The binder, a nanobody, covers a mostly helical surface of a DUF2017 family protein from Microbacteriaceae, where aromatic and aliphatic side chains lie among charged ones.

Target sequence: MNLTTERLIKLRADAQLERDTFLEHRVRMGEDPSVAYDLVPQVDELVVLTLRDEMLEERGQLAEYELARLAASSGSADADVHRANADRVEFELLREIAESVPELTVAVWRSADRLDL

Starting binder sequence: QVQLQESGGGLVQSGGSLRLSCAASRNISSIEMAGWYRQAPGNQRELVASITNGGVTFYVDSVKGRFTISRDIAENTVYLQMNSLNPEDTAVYYCKGYFISGGRFRYYWGKGTQVTVSS

In silico complex, binder last:
């Protein structure tokens, strides 16, 4: 992945709008604004999620990844295997993002910390 | 059980150097991504530098040009060379890493090593 400065600026602007939309929705649904603010991902974490999804889509793997995450939450005996596979795929993509776009490294570490390992 | 062990901290005068080491236990097969964090009293733990399996490094602005992260694959160890130290670098430094262990991704924190820079 080769990310230009202009593309990164665009991604951050879009992520800021998305973040504002999430906050507005949560407050409209009755959450305390301070609690809603803490629960919504930071701007660069949303950028990382967008890049992850774009990479999965470009590779034809987005649907398979989403199905694995759904199966991972099923409570079945196979859930742990599906979770391990999905975590591996996601971590590999996160590592690639950090290698390609060092400016996003902090957000990558925060995103990786959310994986239940 | 200790999966990451830091060493190399200590007391040093301003302008001095220290080299921190983070050794991974032998049951860890590879270091996929590793980083150094630091925490000064009253502050949150913050990322300082990181290195990926492909060798790509990242540094926060406050340490660029002064700190160098590296790894020794054969020794399964990550290093932080800290030059031109100043009192604001005083903190507990923690190693953190993402690893494959037993075919699964894991992350571990080290226990930390104190770095004190006197004026």
């Amino acid at each position: 992945m080769n990310l230009t400065t202009e593309r990164l600026i665009k991604l951050r602007a879009d992520a800021q709008l998305e973040r504002d939309t999430f906050l507005e929705h949560r407050v409209r649904m009755g959450e305390d604004p301070s609690v809603a603010y803490d629960l919504v991902p930071q701007v660069d974490e949303l950028v990382v999620l967008t890049l992850r999804d774009e990479m999965l889509e470009e590779r034809g793997q987005l649907a398979e990844y989403e199905l694995a995450r759904l199966a991972a939450s099923s409570g079945s005996a196979d859930a742990d295997v599906h979770r391990a596979n999905a975590d591996r795929v996601e971590f590999e993509l996160l590592r690639e993002i950090a290698e390609s776009v060092p400016e996003l490294t902090v957000a990558v570490w925060r995103s990786a910390d959310r994986l239940d390992l | 059980q200790v999966q990451l062990q830091e060493s190399g901290g200590g007391l040093v005068q301003s302008g001095g150097s220290l080299r921190l080491s983070c050794a991974a236990s032998r049951n860890i097969s590879s270091i996929e991504m590793a980083g150094w964090y630091r925490q000064a009293p009253g502050n949150q733990r913050e990322l300082v530098a990181s290195i990926t399996n492909g060798g790509v490094t990242f540094y926060v602005d406050s340490v660029k040009g002064r700190f160098t992260i590296s790894r020794d694959i054969a020794e399964n160890t990550v290093y932080l060379q800290m030059n031109s130290l100043n009192p604001e670098d005083t903190a507990v430094y923690y190693c953190k890493g993402y690893f494959i262990s037993g075919g699964r991704f894991r992350y571990y924190w080290g226990k930390g090593t104190q770095v004190t820079v006197s004026s």

All structures are modeled, and every statement about binding is a prediction drawn from a computed score, not a measurement. Residues are numbered sequentially along each chain, without an antibody numbering scheme.

In the starting model, CDR1 places E32 and M33 against target F91, with E32 also forming a salt bridge to target R95. CDR2 lies along target R95, E99, P102, T105, V106 and W109, and framework L47 rests on the last two. CDR3 reaches target R88, F91, W109, A112, D113 and L117. Each trial edits the working design, the best one so far, beginning with this sequence.

## Trial 1: F105E

F105E, in CDR3, ranks worse than the starting design and is dropped. The phenylalanine lies against target R88 and F91, whereas the glutamate variant cannot be placed on the target with confidence. Loss of a nonpolar contact is a plausible cause, though there are no reliable new contacts to examine.

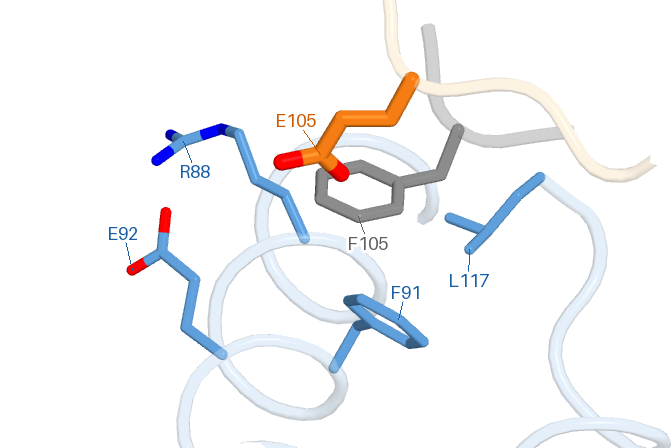
F105E with target R88, F91, E92 and L117, showing the old side chain in gray, the new one in orange and target residues in blue. Throughout, dashed lines are the polar contacts of just the one model drawn; only those that persist from model to model count as bonds in the text.

## Trial 2: Y98K

Y98K, in CDR3, is expected to reduce affinity, so the starting design stays. The tyrosine touches target F91, W109, A112 and L117, a largely hydrophobic group. The lysine variant's binding position is uncertain, but a flexible, charged chain is probably a poor substitute for a ring in these surroundings.

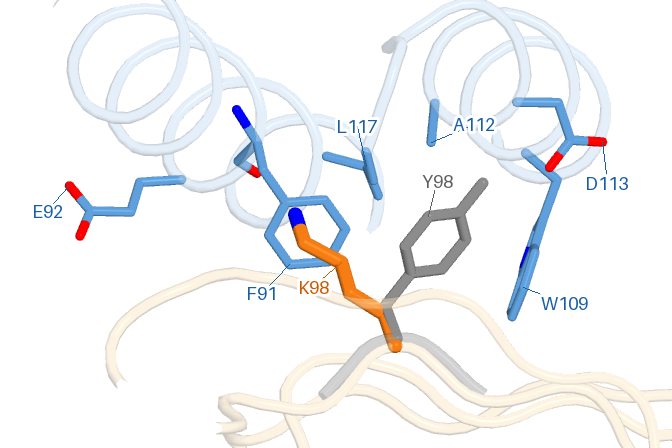
Y98K, with the variant laid onto the earlier design's pose, among target F91, E92, W109, A112, D113 and L117.

## Trial 3: F58H

With F58H in CDR2, the binder scores below the working design, and the edit is set aside. The phenylalanine covers target P102, T105 and V106. Histidine is smaller and more polar, which may suit this patch less well, although the model settles on no dependable arrangement of the variant complex.

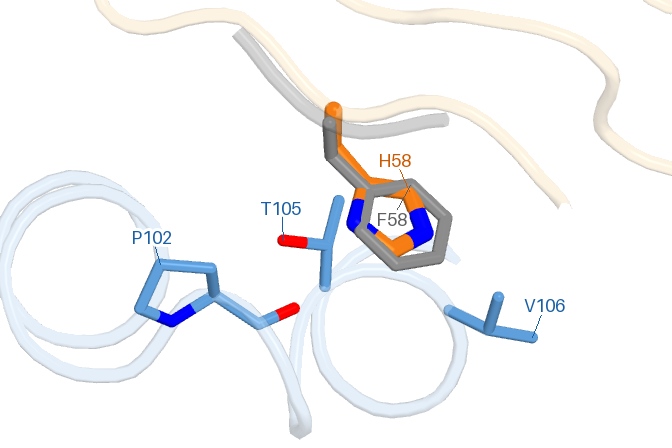
F58H beside target P102, T105 and V106.

## Trial 4: G103D

G103D, in CDR3, ranks far better and enters the working design. The glycine has no consistent contact with the target, and the aspartate only grazes target N85 and R88. Elsewhere, binder N53 comes to rest on target R95, while binder K96 and Y98 gain hydrogen bonds to the backbone of target L117.

The aspartate's own contacts seem too light to explain so large a gain. A negative charge near the arginine may help, and replacing a flexible glycine may favor a loop shape that seats other residues better.

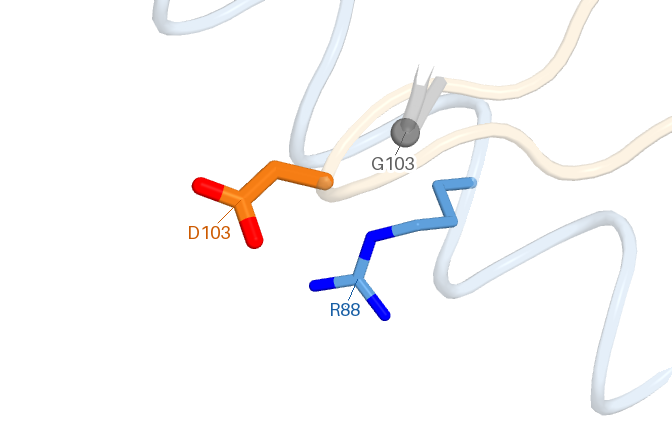
G103D near target R88, with the old binder laid onto the new pose.

## Trial 5: Y98L

Y98L is far inferior by the score and is not kept. In the working design, the tyrosine contacts target F91, W109 and L117 and hydrogen bonds to the L117 backbone. Leucine retains only F91. Binder Y107 picks up target F91 and A112, but binder E32 and M33 lose F91, and binder N53 loses target R95. Together with the lysine result, this suggests that the site needs the breadth and reach of tyrosine, which hydrophobicity alone does not replace.

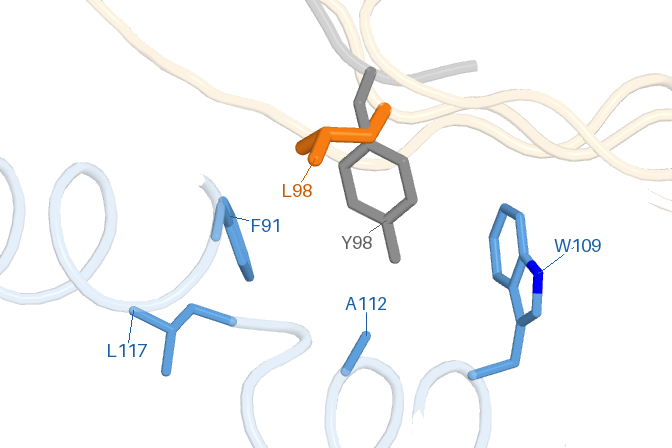
Y98L among target F91, W109, A112 and L117.

## Trial 6: F105L

F105L is expected to enhance affinity and is carried forward with G103D. The phenylalanine at this stage spans target D87, R88, F91 and L117, while leucine sits against target F91 and L115. Binder Y98 gains contact with target A112 and a hydrogen bond to target D113. It also leaves target L117, whose backbone loses its hydrogen bonds from binder Y98 and K96. The smaller side chain may fit better beside F91 while staying nonpolar, but the rearrangement makes the cause hard to locate.

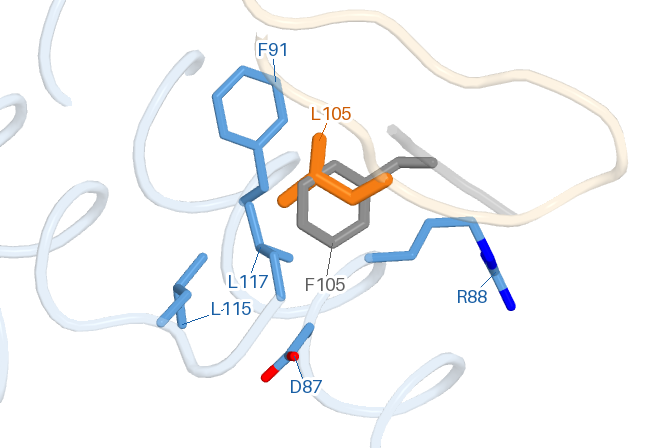
F105L with target D87, R88, F91, L115 and L117.

## Trial 7: N53S

N53S, in CDR2, scores about level with the working design, which keeps its asparagine. That residue leans on target R95, and serine forms a hydrogen bond to the same arginine instead. One modest interaction appears to stand in for the other.

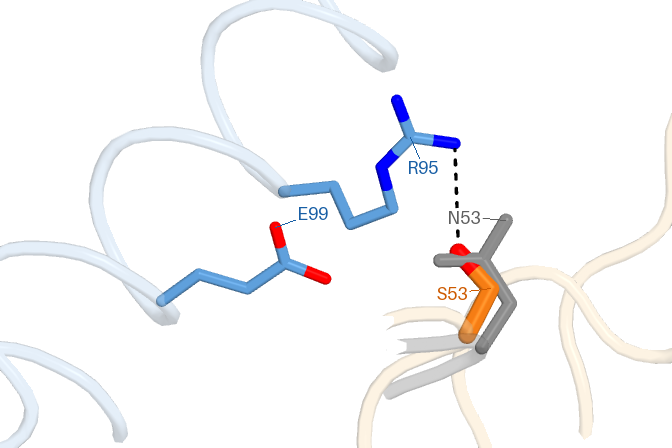
N53S next to target R95 and E99.

## Trial 8: A34R

The CDR1 edit A34R scores far below the working design and is discarded. The alanine only brushes target W109, and the arginine finds no lasting partner on the target. The binder shifts its position, and its I100 and R104 lose contact with target E92 and A84, respectively. A long, charged side chain probably cannot be accommodated here without disturbing the wider interface.

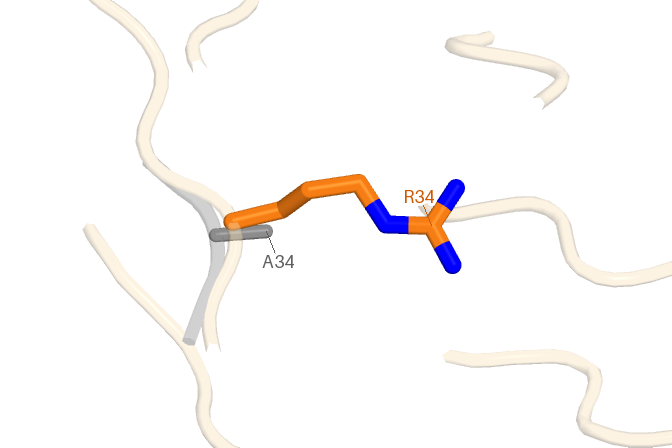
A34R, with the old binder laid onto the new pose and no target residue close enough to be drawn.

## Trial 9: Y107N

Y107N, in CDR3, is superior by the score and joins G103D and F105L in the working design. The tyrosine makes only glancing contact with target L117, whereas asparagine hydrogen bonds to that residue's backbone. Binder N53 also gains a hydrogen bond to target R95, while binder Y98 loses its bond to target D113 and binder I100 leaves target E92. A compact polar group with a backbone partner seems more useful here than a large ring with little to rest on.

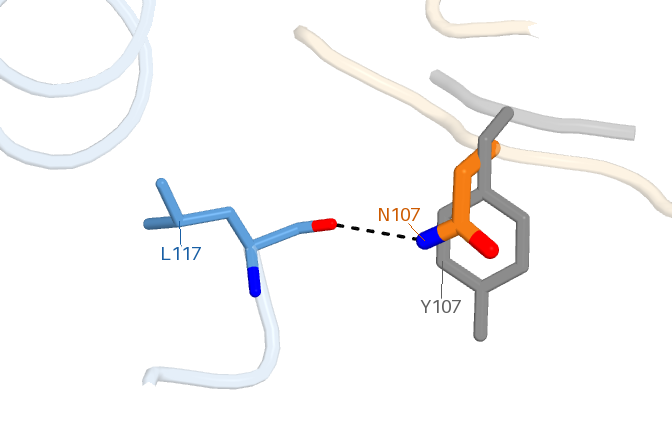
Y107N beside target L117.

## Trial 10: L105N

L105N is expected to reduce affinity sharply, and leucine stays. In the working design it contacts target F91 and L117, while asparagine holds no steady contact. Binder M33 gains target R95, but binder N53 loses both its packing and its hydrogen bond there, and the backbone of binder D103 loses its bond to target R88. Since the two side chains are similar in size, polarity is the likely problem.

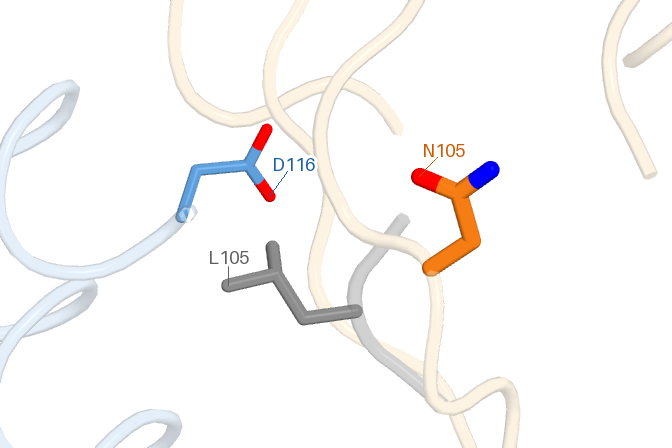
L105N near target D116, with the old binder laid onto the new pose.

## Trial 11: N53S

N53S, now made in a design that carries Y107N, ranks about the same and is not adopted. The asparagine here both rests on target R95 and hydrogen bonds to it. Serine keeps a hydrogen bond, and binder L105 gains contact with target D87. The extra bulk of asparagine appears to matter little.

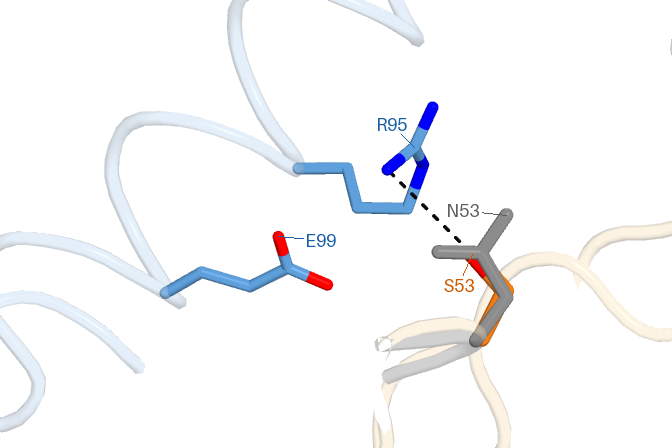
N53S with target R95 and E99.

## Trial 12: G97V

G97V, in CDR3, leaves predicted affinity essentially unchanged, so the glycine remains. Neither residue makes a persistent contact with the target, although binder K96 and Y98 on either side both do. The added side chain seems to be tolerated without contributing to the interface.

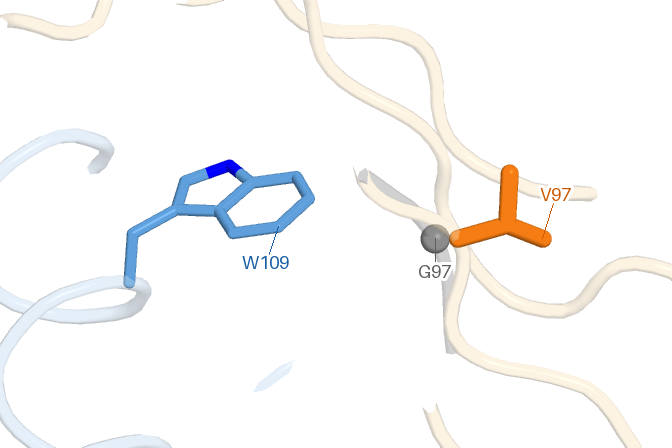
G97V near target W109.

## Trial 13: L105E

L105E ranks far worse than the working design and is rejected. Glutamate still touches target F91 but gives up the leucine's contact with target L117. Binder Y98 gains hydrogen bonds to target D113 and the backbone of target A112. Meanwhile, binder T52 loses target R95, and binder I100 and D103 lose their hold on target R88. As with the earlier glutamate and asparagine at this position, a polar group seems ill suited to the surface around F91.

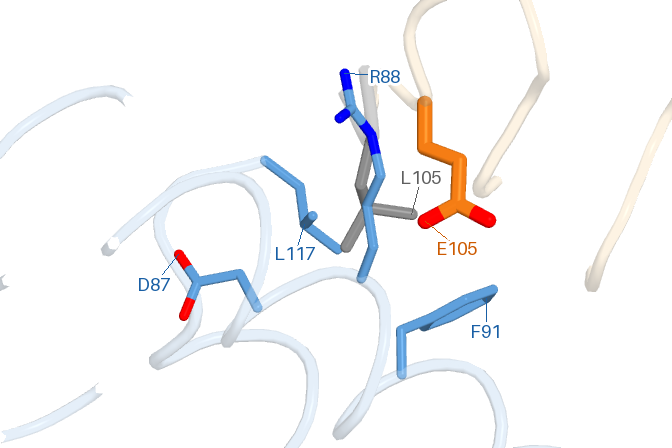
L105E among target D87, R88, F91 and L117.

## Trial 14: K96V

By the score, the CDR3 edit K96V is on a par with the working design, and lysine is retained. The lysine lies against target W109 and forms a salt bridge with target D113, while valine keeps only the tryptophan contact. The salt bridge may therefore bring little net benefit, perhaps because pairing the charges costs them favorable interactions with water.

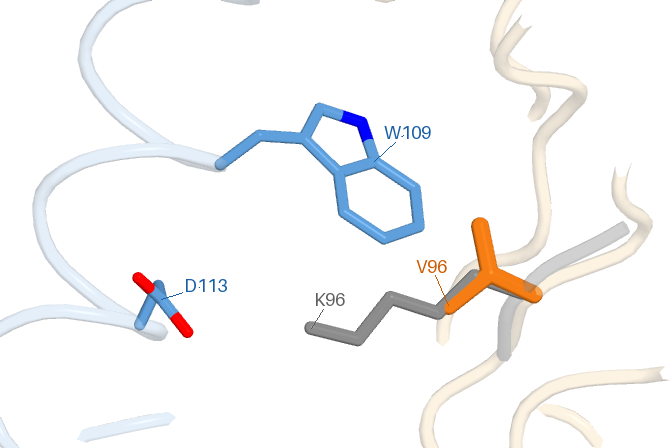
K96V beside target W109 and D113.

## Trial 15: N53D

N53D scores much like the working design and is not carried forward. The asparagine's hydrogen bond and packing with target R95 give way to marginal contacts with target R95 and E99, and binder L105 gains target D87. Attraction to the arginine may be offset by the nearby glutamate, or, as the serine trials suggest, this position may simply count for little.

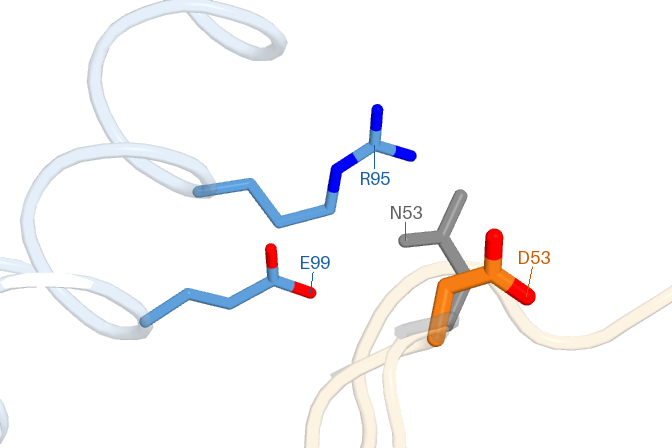
N53D next to target R95 and E99.

## Trial 16: T52D

T52D, in CDR2, scores far below the working design, so threonine stays. The threonine sits against target R95 and E99 and hydrogen bonds to E99. Aspartate touches both but loses that bond and brings a negative charge close to the glutamate. The backbone bond from binder G54 to E99 also disappears, as does the packing of binder N53 on R95.

Binder Y98 gains hydrogen bonds to target D113 and to the backbone at target A112 and D113, which evidently do not compensate. Charge repulsion and the lost bonds to E99 are the likely causes.

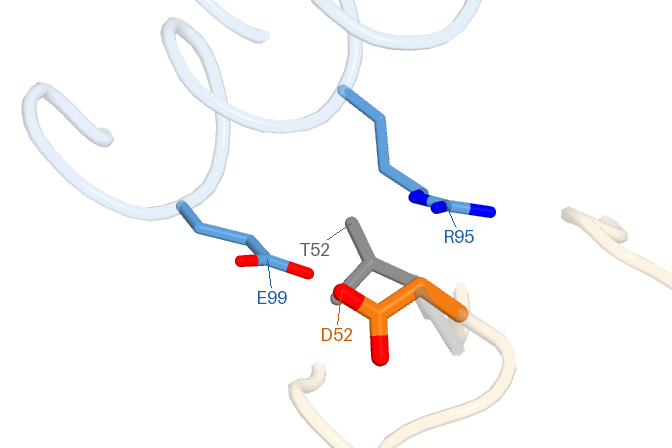
T52D with target R95 and E99.

## The resulting design

The best design overall carries G103D, F105L and Y107N, all in CDR3. It ranks far better than the starting design, and its interface is predicted with confidence.

Final binder sequence: QVQLQESGGGLVQSGGSLRLSCAASRNISSIEMAGWYRQAPGNQRELVASITNGGVTFYVDSVKGRFTISRDIAENTVYLQMNSLNPEDTAVYYCKGYFISGDRLRNYWGKGTQVTVSS

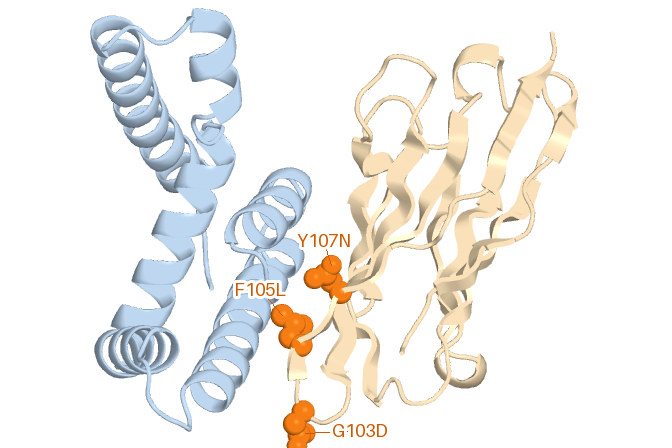
The whole final complex, with the target in pale blue, the binder in pale orange and the side chains changed by G103D, F105L and Y107N as orange spheres.

## What the predictions favor

The predictions favor a binder that covers target F91 and W109 with nonpolar and aromatic side chains. Binder M33 and Y98 touch both, and tyrosine is preferred to leucine or lysine at position 98. At binder position 105, leucine does best of the residues tried, ahead of phenylalanine. Over target P102, T105 and V106, binder F58 is preferred to histidine.

Around this core, the models favor well-matched polar groups. Binder T52 and the G54 backbone hydrogen bond to target E99, and binder N107 bonds to the backbone of target L117. Aspartate at binder position 103 brings the largest step forward, possibly through loop shape, and in the final model its backbone bonds to target R88. Salt bridges from binder E32 to target R95 and from binder R104 to target D80 are present but untested. Binder positions 53, 96 and 97 accept the substitutions tried without clear gain or loss.

The changes to avoid, according to the predictions, are polar or charged side chains at binder position 105, loss of the ring at 98, a bulky charged residue at 34, and a negative charge at 52, where it faces target E99.